Designing a nanobody against a helical face of HPr

How does a binder hold a surface where small alanine side chains and an aromatic ring lie among both positive and negative charges? Nonpolar surface gains from being covered, while a charge gives up its water only at a price. That was the problem posed by this largely helical site on the phosphocarrier protein HPr. All structures here were predicted, and every binding outcome was computed from them rather than measured.

The target sequence was: MVEKNITIANPSGLHTRPAKRIVDVARAFASEITFIKEGRDGSAKNLLKLMKLGITLGNTITVRCEGEDESAALESISAALASLSE

The starting nanobody, numbered sequentially along its chain, was: EVQLVESGGGLVQAGGSLRLSCAASGFTSSKLISYWYRQAPGKEREWVAAINPVGRTNYADSVKGRFTISRDNSKNTVYLQMNSLKPEDTAVYYCNVLEILPSGTLDPYWGQGTQVTVSS

A model of the two together, with the target as the first chain:
Amino acid sequence: MVEKNITIANPSGLHTRPAKRIVDVARAFASEITFIKEGRDGSAKNLLKLMKLGITLGNTITVRCEGEDESAALESISAALASLSE
Amino acid sequence: EVQLVESGGGLVQAGGSLRLSCAASGFTSSKLISYWYRQAPGKEREWVAAINPVGRTNYADSVKGRFTISRDNSKNTVYLQMNSLKPEDTAVYYCNVLEILPSGTLDPYWGQGTQVTVSS
């Protein structure tokens, strides 16, 4: 199990288009990928659950990855979040 | 400069097979997530298959068991082996690569697409 705290820097946060990109990245990995915000969590592989977390600009979330490719998953999700522009 | 060139599309009868190739050049990182997407006329582009930096694969339910994504790192080429093709597989197929940079950012690249037509 690996995890990292990430502060959301894109203007729109995880609305539909950014969230879909994150889901597509997450689905490339076998590991469980969980976003955690203020005691609530959701799978990064489920668009609806991810959007229900209400993640907006300036929020800090925990990204938790657990499985056979957990380190590559955390690296890739971190890079995807850092590269959101809208 | 990054370039992606798809090939291998064409016309095939239902039940047949095709292998698509996506030849890549110009990446500065070996950490690539590679995808095949497809878009049928009048429909939204849909995800088909992925292969991640450690070689794990995943597939859309509609193609699972029929399609296989693979990567040959020595040729910088990603493949999609398509077996048991159906008319509903008719679409333009796109290669998409996400490059994970040492800076900790991610750059997306798209190919031009290759047409696959499956006749009944």

In the starting model, the binder's CDR1 paired K31 with target E75, rested I33 on F29 and set Y35 against D24, which also accepted a hydrogen bond from framework Y37. CDR2 covered target R27 to F29 and the acidic loop residues E68 and D69. CDR3 reached from target R21 across to the helix bearing E75 through S83. Each variant was made from, and compared with, the best design so far, which we will call the working design.

The first variant changed K to E at position 31 and I to T at position 33, both in CDR1, and was predicted to be very harmful. Binder K31 had formed a salt bridge with target E75, and I33 had leaned on F29. The variant could not be placed reliably, so its contacts were unknown. An acid facing an acid and a more polar neighbour for the ring were both plausible causes.

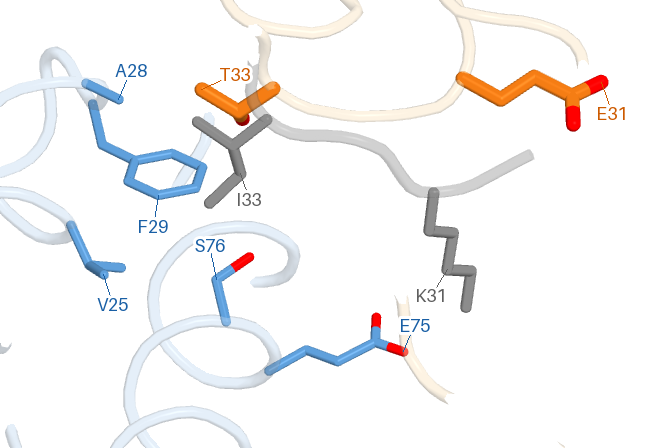
K to E at position 31 and I to T at position 33 near target F29 and E75, with old side chains gray, new ones orange and target residues blue. Dashes in these pictures mark polar contacts in a single prediction; the discussion ignores those that don't recur across predictions.

In CDR3, L to R at position 98 together with L to N at position 106 was expected to reduce affinity. Binder L98 had lain against target R21; the arginine touched V25 but brought its positive charge close to R21. Binder L106 had covered target A79 and A80, with a backbone hydrogen bond to S83, whereas the backbone of N106 bonded to R21.

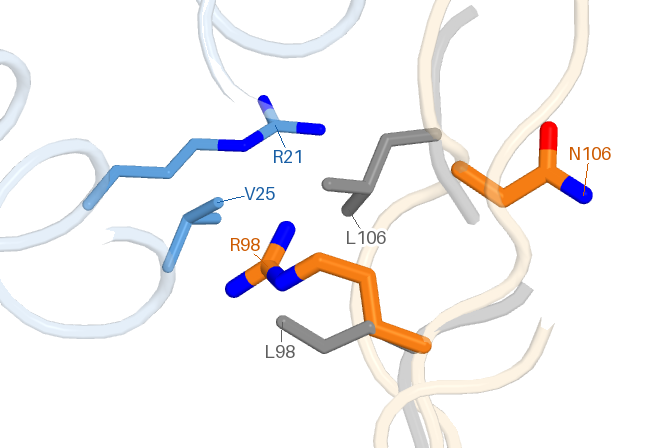
L to R at position 98 and L to N at position 106 near target R21 and V25, with the old binder overlaid on the new pose.

On its own, L to R at position 98 was expected to reduce affinity sharply. Again the arginine reached target V25 and sat near R21, and this time binder Y37 lost its hydrogen bond to D24. Repulsion between the arginines was the likely problem, and the asparagine in the previous variant had apparently softened the damage.

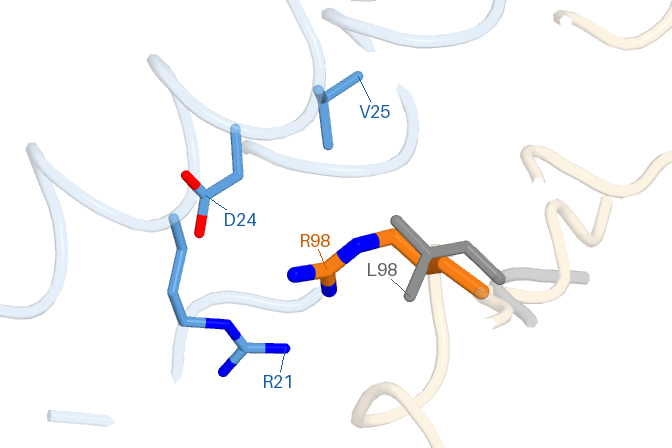
L to R at position 98, with target R21, D24 and V25.

Combining P to V at position 53 in CDR2 with L to K at position 98 was predicted to be very harmful. The proline had rested on target F29 and the leucine on R21, but no dependable arrangement emerged for their replacements. Another positive charge near R21 fitted the earlier explanation, although the valine may have contributed.

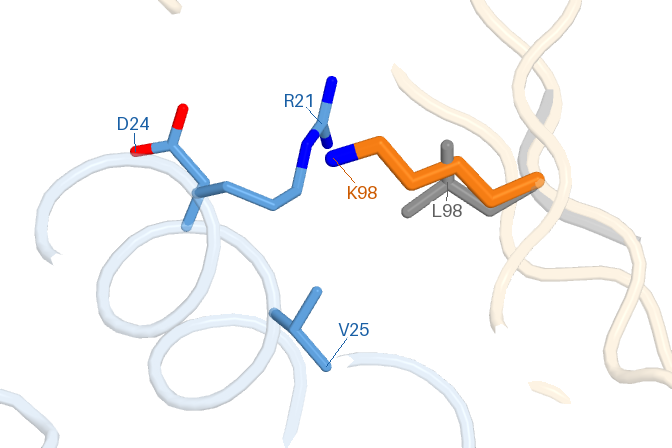
L to K at position 98, overlaid on the working design's pose beside target R21, D24 and V25.

Next came L to V at position 106, which was predicted to be harmless but no improvement, so it was not kept. The shorter side chain had no consistent partner, giving up target A79, A80 and S83. Its binder neighbour T105 took over the two alanines, which may have made up the loss.

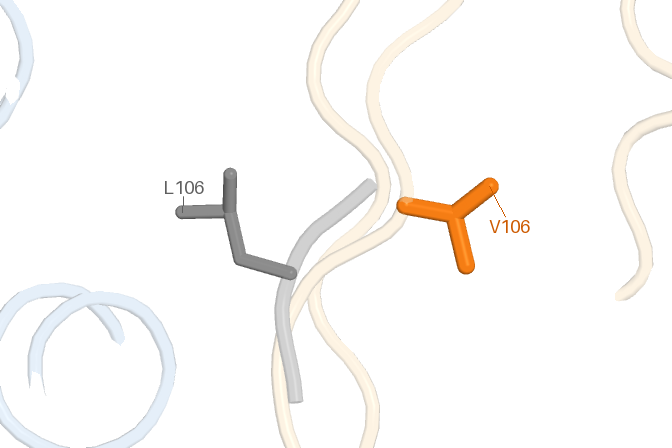
L to V at position 106, with the old binder overlaid on the new pose and no target residue near enough to draw.

When Y to H at position 35 in CDR1 accompanied L to V at position 106, the expected result was a large reduction in affinity. Binder Y35 had pressed against target D24 and bonded to its backbone; the variant gave no trustworthy complex. Since the valine alone had been tolerated, suspicion fell on the histidine or on the combination.

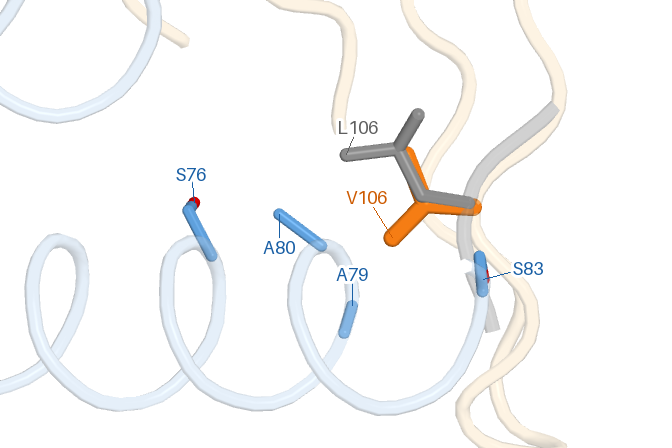
L to V at position 106, overlaid on the working design's pose beside target A79, A80 and S83.

Changing N to E at position 58 in CDR2 and P to D at position 108 in CDR3 was expected to enhance affinity. The proline had lacked a regular partner, but D108 formed a salt bridge with target R21, which also gained hydrogen bonds from binder Y37 and N96. Binder E58 only grazed target R27, losing the asparagine's bond to that residue's backbone. The contacts suggested that meeting the charge of R21 mattered more, though neither change was tested alone. Both entered the working design.

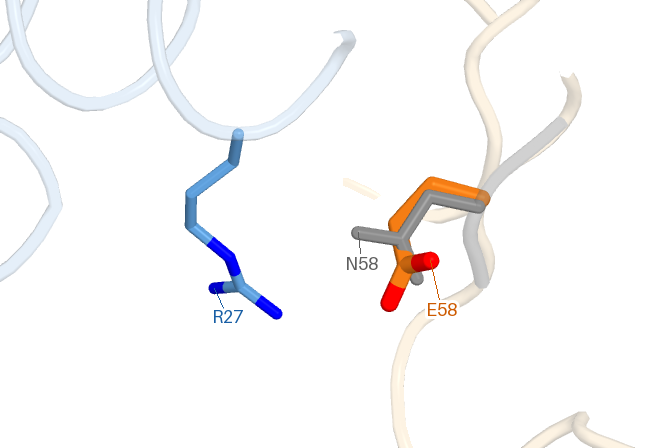
N to E at position 58, beside target R27.

A change of G to N at position 104 in CDR3 was expected to leave affinity about the same. The glycine had skimmed target S78, A79 and A82, while the asparagine hydrogen-bonded to S78 and the backbone of A79. Meanwhile binder I100 slipped off A79, and L106 lost its packing against S83. Gains and losses may have cancelled, and the glycine stayed.

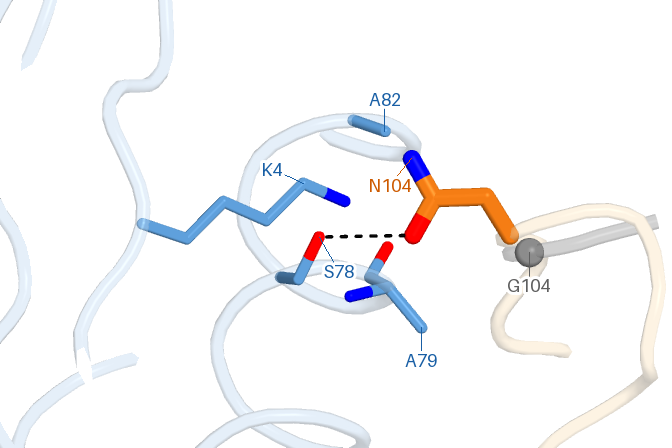
G to N at position 104, with target S78, A79 and A82.

Also in CDR3, I to Y at position 100 was predicted to be very harmful. The isoleucine had fitted against target E75, S76 and A79. Tyrosine kept the first two and hydrogen-bonded to S76, but lost A79, and binder K31 no longer nestled against E75. The larger ring probably disturbed a close fit along the helix, at a cost the new bond could not repay.

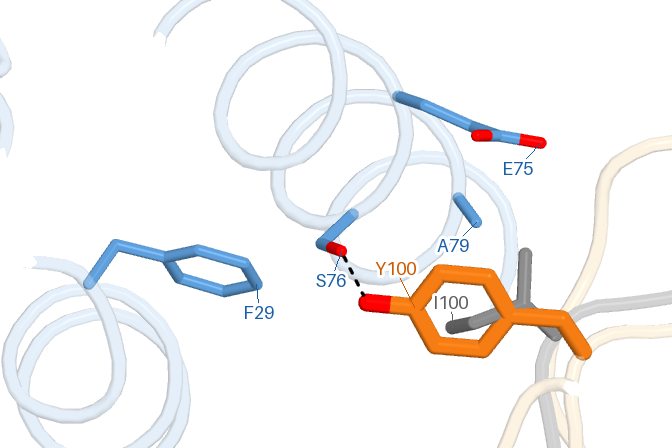
I to Y at position 100, with target F29, E75, S76 and A79.

The pairing of Y to L at position 59 in CDR2 with D to Y at position 108 was expected to reduce affinity greatly. Position 59 lost only a glancing contact with target R27. At 108, tyrosine lay against target R21 but could not replace the salt bridge, and the hydrogen bonds from binder Y37 and N96 to R21 disappeared. This supported the value of an acid there, without excluding a cost from the leucine.

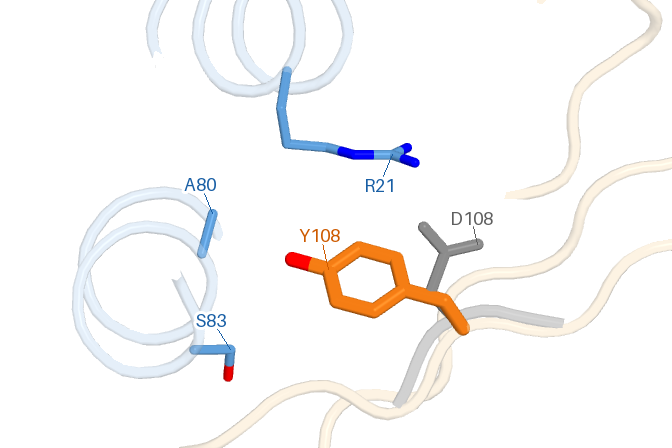
D to Y at position 108, with target R21, A80 and S83.

Two changes in CDR2, P to F at position 53 and R to N at position 56, were predicted to be helpful. Where the proline had touched target F29, phenylalanine reached A72. Binder R56 had by now settled against target F29 and A30, bonding to the backbone of A28; asparagine instead hydrogen-bonded to E68 and D69. A nonpolar ring on an alanine and an amide beside two acids both made chemical sense, and either could have produced the gain. Both were carried forward.

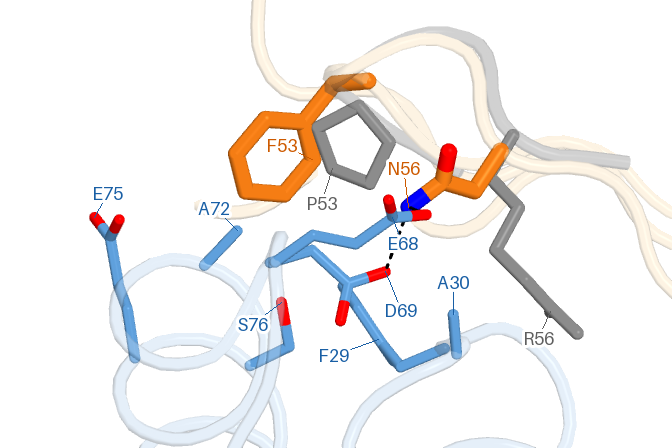
P to F at position 53 and R to N at position 56, with target F29, E68, D69 and A72.

Then I to L at position 33, with N to R at position 56, was predicted to be harmless, without any clear gain. Leucine covered target F29 as isoleucine had, and arginine traded the hydrogen bonds to E68 and D69 for a salt bridge with E68. The acidic loop seemed to accept either partner. The working design remained as it was.

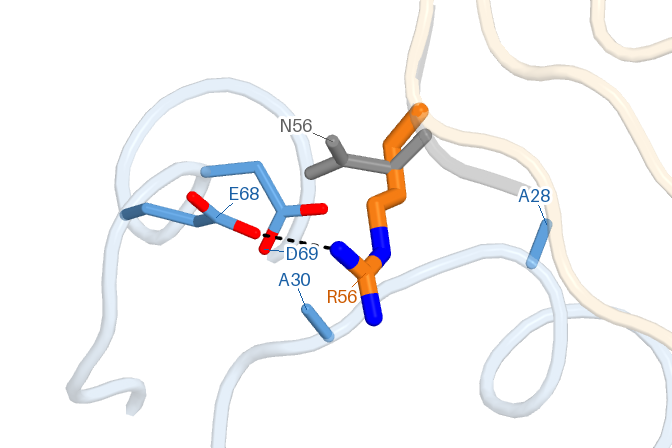
N to R at position 56, with target A28, A30, E68 and D69.

For N to I at position 52 and E to Y at position 58, both in CDR2, the prediction was very harmful. Binder N52 had touched target F29 while hydrogen-bonding to D69 and the backbone of A28, and E58 had lain along R27 and A28. The variant found no convincing placement. An isoleucine side chain cannot make those bonds, which offered one explanation; the bulk of tyrosine offered another.

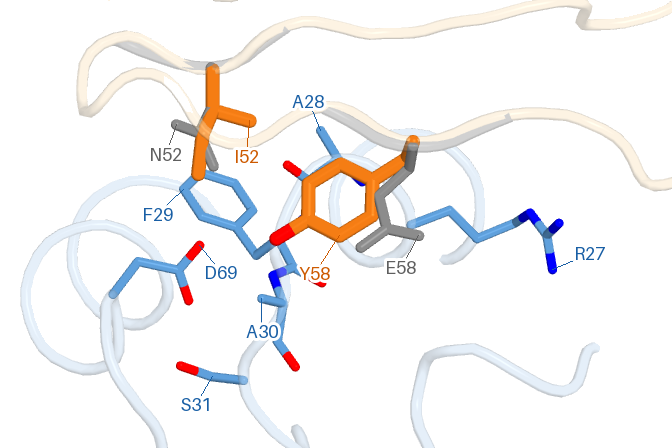
N to I at position 52 and E to Y at position 58, overlaid on the working design's pose beside target R27, A28, F29 and D69.

The single change of L to Y at position 106 was expected to reduce affinity severely. Leucine had covered target A79, A80 and S83, with its backbone bonded to S83, and with tyrosine the binder's position became uncertain. Because the smaller valine had been tolerated earlier, the ring may simply have been too large for this spot.

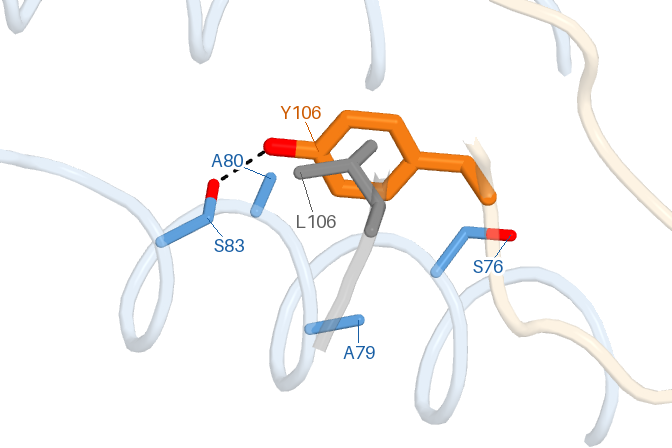
L to Y at position 106, with target S76, A79, A80 and S83.

Next door, T to S at position 105 was predicted to be harmless, with little effect either way. Both residues merely brushed target A79 and S83, so the threonine's extra methyl group apparently did little here. The change was not adopted.

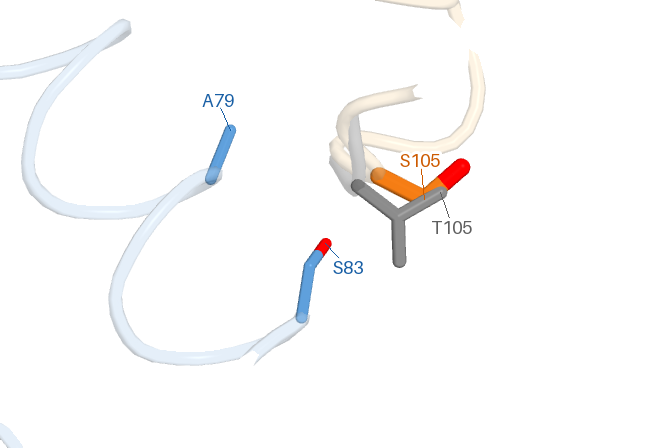
T to S at position 105, with target A79 and S83.

Back in CDR1, Y to I at position 35 was expected to enhance affinity. Tyrosine had contacted target D24 and A28 and bonded to the D24 backbone, whereas isoleucine hardly reached D24. However, the binder's framework residue W47 now lay against D24 and supplied that backbone bond, and V54 met target A72. The benefit was probably indirect, with isoleucine letting its neighbours fit better. Smaller size might not have been enough, given the earlier variant with the more polar histidine. This change was kept.

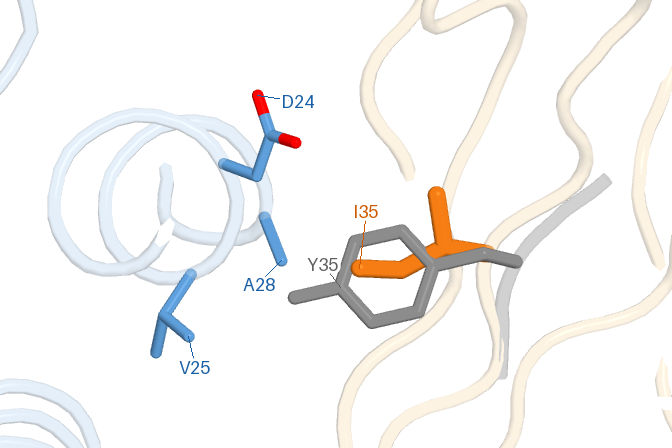
Y to I at position 35, with target D24, V25 and A28.

That variant was the best overall, with predicted binding far better than at the start. It carried Y to I at position 35, P to F at 53, R to N at 56, N to E at 58 and P to D at 108.

Its sequence was: EVQLVESGGGLVQAGGSLRLSCAASGFTSSKLISIWYRQAPGKEREWVAAINFVGNTEYADSVKGRFTISRDNSKNTVYLQMNSLKPEDTAVYYCNVLEILPSGTLDDYWGQGTQVTVSS

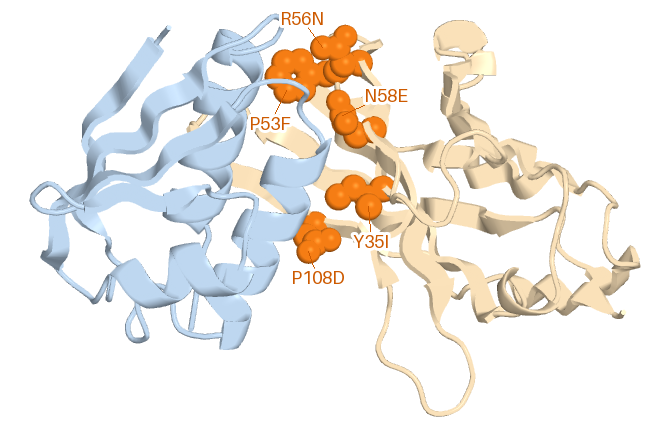
The whole final complex, with the target pale blue, the binder pale orange and side chains that differ from the start as orange spheres.

So what did this target want from a binder? At its charged residues, the predictions favored complementary partners: an acid at binder position 108 for target R21, lysine at 31 for E75, and asparagine or arginine at 56 for the acidic loop. The best model also had binder E58 along target R27, N52 bridging A28 and D69, and Y37 and W47 holding D24, with isoleucine preferred at 35.

Between the charges, the predictions favored nonpolar side chains of fitting size: isoleucine or leucine at binder position 33 on target F29, A50 on A28, F53 and V54 on A72, and aliphatic residues at 100 and 106 along the helix. They argued against a positive charge at 98 and tyrosine at 100 or 106. Less certainly, because these came in pairs of changes, they disfavored an acid at 31, histidine at 35, and losing the amide at 52 or the acid at 108.